# Fitting a nanobody to the loops and helices of FlgB

A surface of loops, short strands and helices poses a mixed chemical problem: exposed backbone and side-chain amides need hydrogen-bond partners, while the hydrophobic groups between them need cover. The target here is FlgB, a flagellar basal body rod protein from Undibacterium, and the binder is a nanobody. None of these binders has been made or assayed; structures and binding effects alike are computed.

Target sequence: MTHNLQSVTTATVGLALDAATLRHQAIANNIANVNTEGYVPVQINFASYMEQLEQLSAPTQGKGSQKHSIGQLELEPVFDVNGNPAKVSLDTEVAAMAHNTVQYQALIKALNRHYAIMSSAVTDGKK

Starting nanobody: QVQLQESGGGLVQPGGSLRLSCAASGSDDPIIEMGWYRQTPGNQRELVATISSGGRLNYADSLKGRFTISRENAENTVYLQMNSLKPEDTAIYYCKYILQTASFTLMEYWGQGTQVTVSS

Predicted structure:
């Protein structure tokens, strides 16, 4: 019987993929609202991501993660040093979207390679 | 239409206390954050304190210990308790709410402001 090492690794990459997906949506929304009066730009809440990552990295402990929220990952408003909503810079957001896309593709490739390795090991292990 | 109404401002002597309140109406959108800001003539509006929907507090460093933000669970109301008031606290105090109006859209709304004057 295989340990849950495969599921912990897969869950960790899965969380990173979820974060990248959510970040893409946040950036797209910031770009779409660059000229919207009263809009507050959004980003992934880093603390919520780290909390979820720690829960996945503790194989003997399930910290009763909140179940119902679409966001085990949370969004947060982005403020400047004066407490005002940060000004959306289109150039910065577009660059962030491109960077996030590259990270997403790298994560997908890593996950596919992981499954290919695991699948090969199981096949060799006999039916 | 979202409407914010501040109250509780006024004239107070140095060392005195005031409690500001701000009530929101006109929307069922989830509240992400509530806060207080202040502005003196010729200056930008500055942060005083915020409280998130999850209860996380944030204060301007210079005001920590004298001002306390809180909210009423049963109402869309945020409070600012101001103690040990100094003449430099004289300003127009504004409340601000951040509401989630769509899945990834946060919008800020401001009150009309309430004057706080600290003088002997």
């Amino acid at each position: 019987m295989t340990h849950n090492l495969q599921s912990v690794t897969t869950a960790t990459v899965g969380l990173a993929l979820d974060a990248a997906t959510l970040r893409h949506q946040a950036i797209a929304n910031n770009i779409a609202n660059v000229n919207t009066e009263g809009y507050v730009p959004v980003q992934i809440n880093f603390a919520s991501y780290m909390e979820q990552l720690e829960q996945l990295s503790a194989p003997t402990q399930g910290k009763g993660s909140q179940k119902h929220s679409i966001g085990q990952l949370e969004l947060e408003p982005v403020f400047d040093v004066n407490g005002n909503p940060a000004k959306v810079s289109l150039d910065t957001e577009v660059a962030a979207m491109a960077h996030n896309t590259v990270q997403y593709q790298a994560l997908i490739k890593a996950l596919n390679r992981h499954y290919a390795i695991m699948s090969s090991a199981v096949t060799d292990g006999k039916k | 239409q979202v409407q914010l109404q501040e109250s509780g401002g006024g004239l107070v002597q140095p060392g005195g206390s005031l409690r500001l309140s701000c009530a929101a109406s006109g929307s069922d959108d989830p509240i992400i954050e509530m806060g207080w800001y202040r502005q003196t003539p010729g200056n930008q509006r500055e942060l005083v304190a915020t409280i998130s929907s999850g209860g996380r507090l944030n204060y301007a460093d210079s005001l920590k210990g004298r001002f306390t933000i809180s909210r009423e669970n049963a109402e869309n109301t945020v409070y600012l308790q101001m103690n040990s008031l100094k003449p430099e606290d004289t300003a127009i105090y504004y409340c601000k709410y951040i509401l989630q109006t769509a899945s990834f859209t946060l919008m800020e709304y401001w009150g009309q402001g309430t004057q706080v004057t600290v003088s002997s």

Numbering runs sequentially along each chain, without an antibody scheme. Each round edits the template, the best design so far, and is compared with it.

At the start, CDR3 supplies most of the interface. Binder F104 and T105 meet a target helix around N29, while binder L106, M107 and E108 run alongside target G38 to V40. Binder E33 and I98 rest against target F79.

## Round 1: L106Y

Following L106Y, the complex shows essentially unchanged predicted binding. In CDR3, binder L106 makes a backbone hydrogen bond with target V40 and lies against target V42 and P77. Tyrosine keeps these and adds packing against V40, so a ring seems to fit. Elsewhere, binder K96 gains a hydrogen bond to the target G83 backbone, while binder E33 leaves target F79 and binder E108 leaves V40. These shifts may cancel. The template keeps leucine.

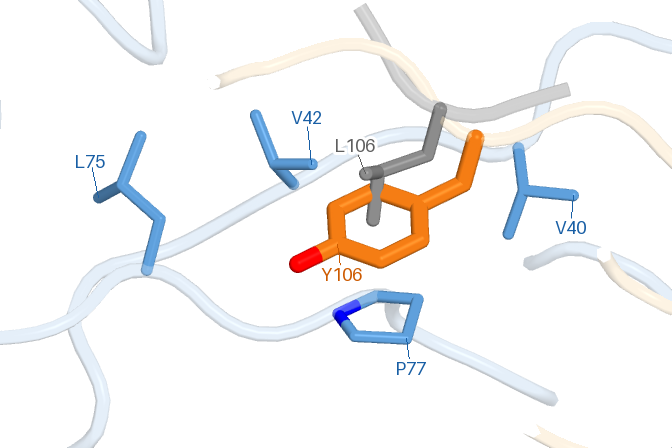
L106Y beside target V40, V42, L75 and P77, with the old side chain gray, the new one orange and target residues blue. These views use one predicted model apiece and draw its polar contacts as dashes; a bond that most other predictions lack is treated as absent in the text.

## Round 2: K96N + E108D

With K96N + E108D in place, the binder plausibly binds far worse, according to the prediction. Binder K96 only grazes target F79 and G83, whereas binder E108 pairs its backbone with target G38 and rests against G38, V40 and P85. With both CDR3 side chains shortened, no reliable pose emerges. Neither edit can be blamed individually, and both are dropped.

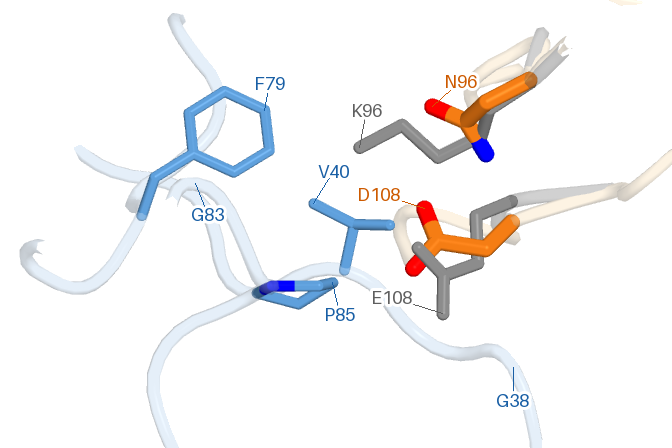
K96N + E108D laid onto the template's pose, near target G38, V40, F79, G83 and P85.

## Round 3: E33H

Should the binder carry E33H, its predicted affinity rises. This CDR1 position touches target F79 before and after. An imidazole ring is probably a better neighbour for a phenyl ring than a carboxylate, which is costly to shield from water. The gain comes even though framework Y37 of the binder stops packing against target G83. H33 enters the template.

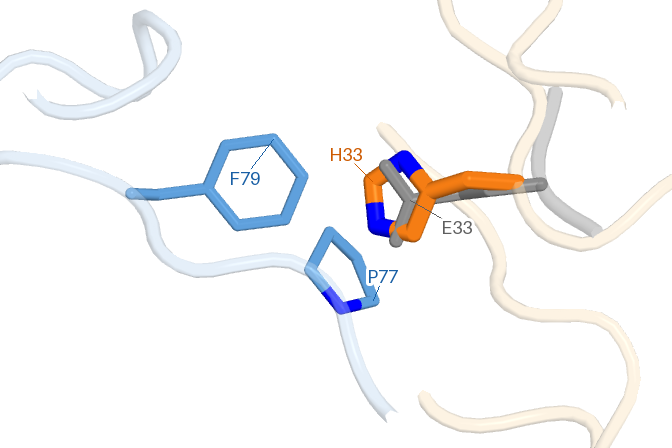
E33H with target P77 and F79.

## Round 4: I31V

The I31V variant is expected to keep about the template's affinity. Neither isoleucine nor valine at this CDR1 position makes lasting contact with the target, so removing a carbon presumably has little to disturb. I31 stays.

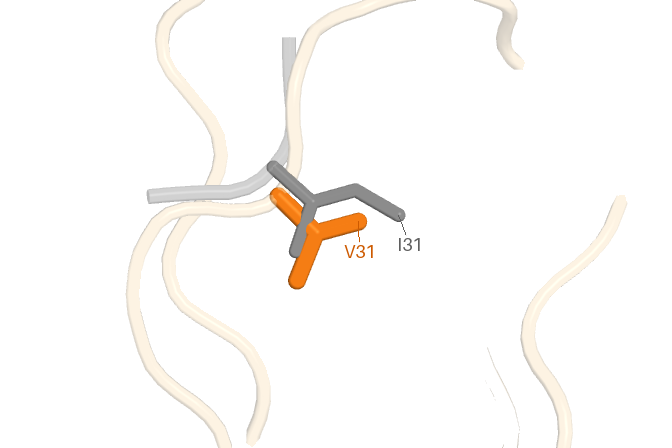
I31V, with no target residue near enough to be drawn.

## Round 5: T105I + E108F

Per the model, T105I + E108F probably lowers affinity sharply. Binder T105 hydrogen-bonds to target N29 and lies against Y39, and isoleucine has no hydroxyl to continue that bond. Phenylalanine puts a rigid ring where binder E108 meets target G38 and V40. Either could be harmful, but the variant has no dependable pose and the effects cannot be separated. The template is unchanged.

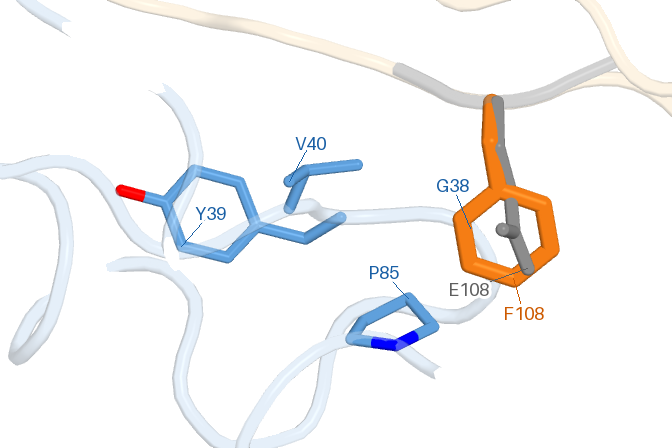
E108F with target G38, Y39, V40 and P85.

## Round 6: E108I

As a result of E108I, much of the predicted affinity is lost. The glutamate's backbone bond to target G38 and its packing against G38 and V40 give way to an uncertain pose. Isoleucine removes the charge and branches at the beta carbon, next to the backbone, which may crowd this close approach between the chains. E108 stays.

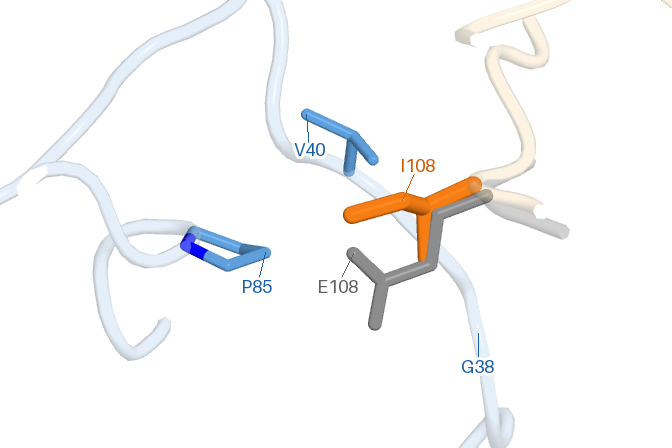
E108I with target G38, V40 and P85.

## Round 7: E108D

Following E108D, the complex shows impaired predicted binding. Aspartate keeps the charge, the backbone bond to target G38 and the packing against G38 and V40, so the contacts do not explain the decline. Glutamate's extra methylene may let the carboxylate reach water more easily. The edit is not kept.

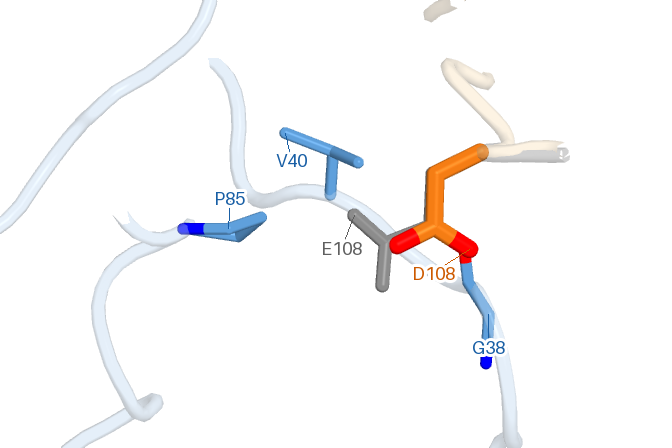
E108D with target G38, V40 and P85.

## Round 8: T105D

With T105D in place, the modelled binder plausibly binds much more weakly. Threonine offers a hydroxyl to target N29 and can lay its methyl against Y39; aspartate yields no trustworthy pose. It can accept hydrogen bonds, but lacks the donor and the methyl, and may force a charge against the aromatic ring. T105 stays.

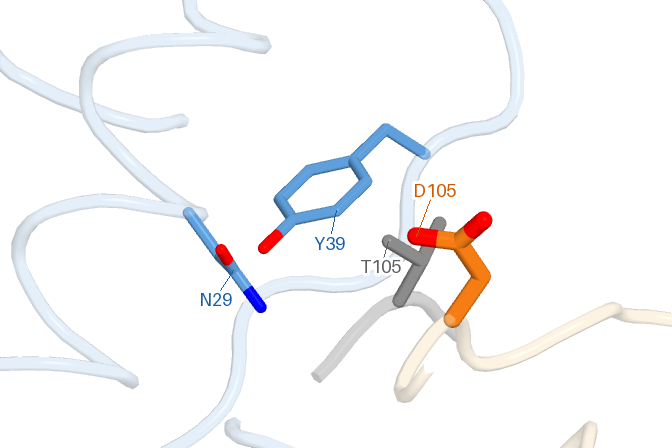
T105D with target N29 and Y39.

## Round 9: L106V

Should the binder carry L106V, its computed affinity falls steeply. Leucine reaches target V42 and P77 while its backbone bonds to V40, but with valine the complex has no well-defined arrangement. Valine is shorter and beta-branched, unlike both leucine and the tolerated tyrosine, so it may miss the patch or crowd the paired backbones. It is discarded.

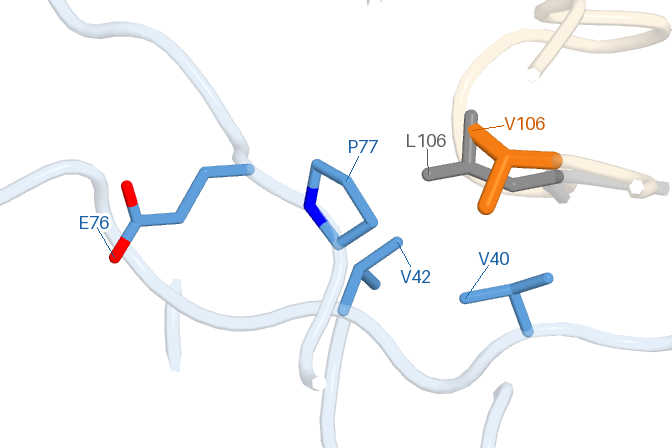
L106V with target V40, V42, E76 and P77.

## Round 10: L106M

The L106M variant is predicted to gain affinity. Methionine preserves the backbone bond to target V40 and the contacts with V42 and P77, and extends to L75 and E76. Its long, flexible, unbranched side chain seems able to follow this largely nonpolar surface farther than leucine does. M106 joins H33 in the template.

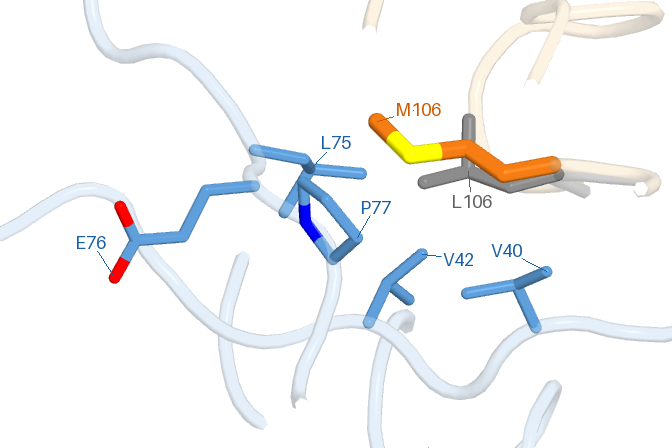
L106M with target V40, V42, L75, E76 and P77.

## Round 11: M106I

Per the model, M106I probably causes a large drop in affinity. Methionine's spread across target V42 and L75 to P77 is replaced by an unresolved pose. Isoleucine has the same atoms as the workable leucine but shares valine's beta branch, which suggests that shape matters here beyond hydrophobicity. M106 stays.

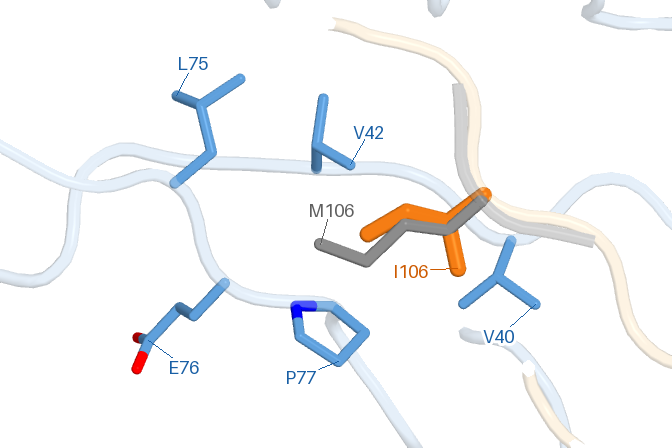
M106I with target V40, V42, L75, E76 and P77.

## Round 12: S103R + F104L

As a result of S103R + F104L, predicted affinity is gained. In CDR3, binder S103 only brushes target L75, whereas the long arginine hydrogen-bonds to Q25 on the target helix. Leucine gives up the phenylalanine's contacts with target L22 and L75 but keeps the packing against Q25 and N29 and the backbone bond to N29. The new polar contact may outweigh the lost cover, though neither edit is tried alone. Both enter the template.

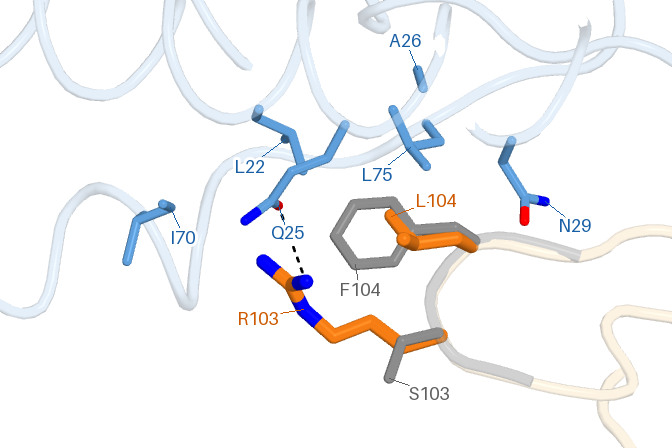
S103R + F104L with target L22, Q25, A26, N29, I70 and L75.

## Round 13: M106N

Following M106N, the complex shows severely impaired predicted binding. The backbone bond to target V40 survives, but the packing against V42, L75, E76 and P77 disappears. A short, polar amide apparently cannot cover this patch, and backbone pairing alone seems insufficient. The template keeps methionine.

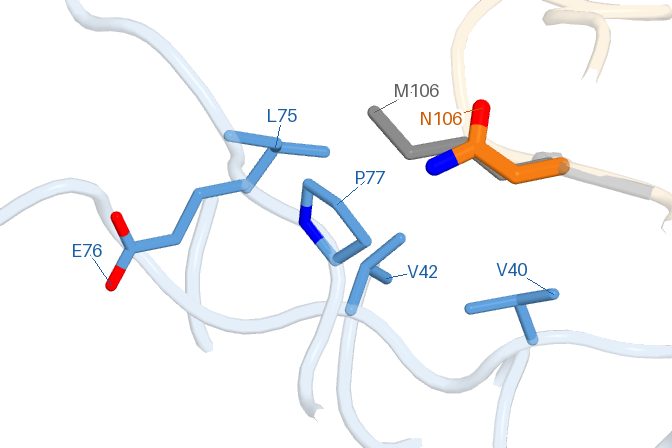
M106N with target V40, V42, L75, E76 and P77.

## Round 14: L104W + E108T

With L104W + E108T in place, the prediction is that the binder binds far worse. Tryptophan keeps leucine's contacts and adds target L22 and L75, but binder R103 loses its bond to Q25. Threonine keeps the backbone pairing with target G38 and adds another hydrogen bond to that backbone, yet leaves V40. Either loss could matter, and the added contacts do not compensate. Both edits are dropped.

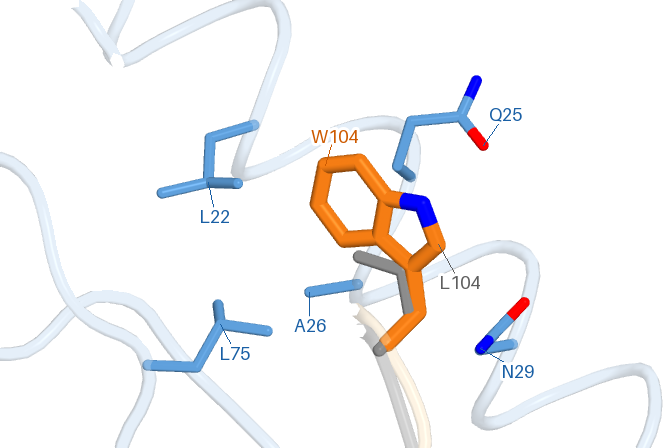
L104W with target L22, Q25, A26, N29 and L75.

## Round 15: L104I

Should the binder carry L104I, its predicted affinity holds roughly steady. Isoleucine maintains the packing against target Q25 and N29 and the backbone bond to N29, and also touches L75. Beta branching appears acceptable here, unlike at binder position 106. With no clear gain, L104 stays.

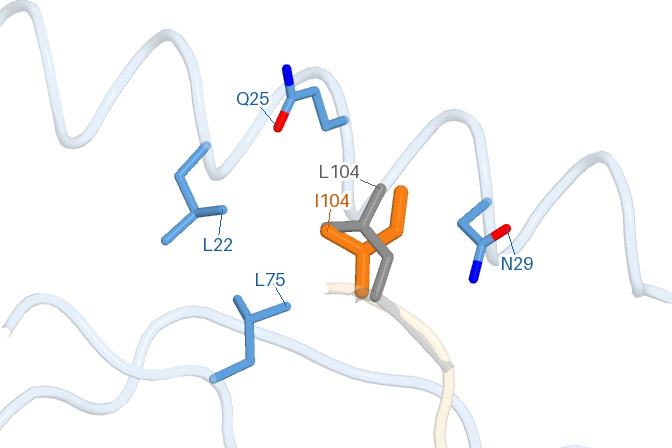
L104I with target L22, Q25, N29 and L75.

## Round 16: L104K

The L104K variant is expected to lose affinity. Lysine keeps the backbone bond to target N29 and the packing against Q25, but trades packing against N29 for L75. It hydrogen-bonds to Q25 while binder R103 ceases to, so the adjacent positive side chains may compete for one partner. The template retains leucine.

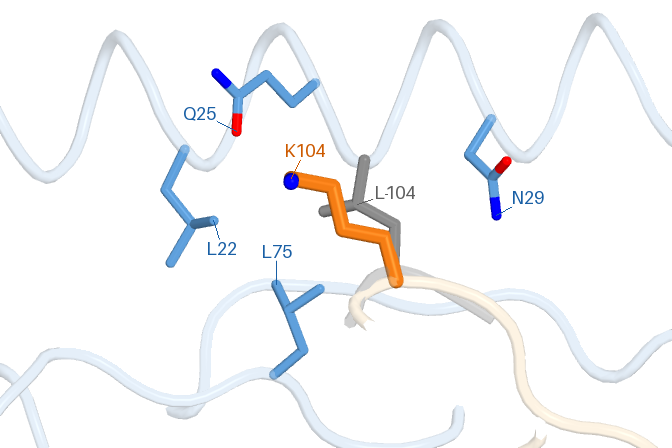
L104K with target L22, Q25, N29 and L75.

## The resulting design

The best design overall comes from round 12 and carries E33H + S103R + F104L + L106M. Its predicted binding is far better than the start's, and its interface is modelled with confidence.

Final nanobody: QVQLQESGGGLVQPGGSLRLSCAASGSDDPIIHMGWYRQTPGNQRELVATISSGGRLNYADSLKGRFTISRENAENTVYLQMNSLKPEDTAIYYCKYILQTARLTMMEYWGQGTQVTVSS

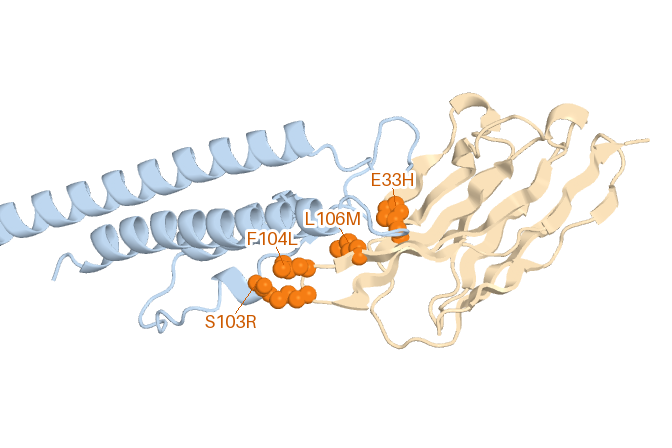
The whole final complex, with the target pale blue, the binder pale orange and side chains that differ from the start as orange spheres.

## What this target wants

The predictions favor a CDR3 whose backbone bonds to target N29, V40 and G38 through binder positions 104, 106 and 108. Position 106 does best with methionine, long and hydrophobic enough to span target V42 and L75 to P77. Leucine and tyrosine are workable; beta-branched valine and isoleucine and short, polar asparagine are to be avoided.

At the target helix, they favor binder R103 bonding to Q25, paired with leucine or isoleucine at 104 rather than lysine. Binder T105 is best kept against target N29 and Y39, where aspartate fares badly. Position 108 prefers glutamate to aspartate and especially to isoleucine, although the contacts leave the reason open.

Against target F79, histidine is favored over glutamate at binder position 33. Binder I32, Y37, L47, I98 and M107 complete the modelled interface, but are never varied, so their preferences remain unknown.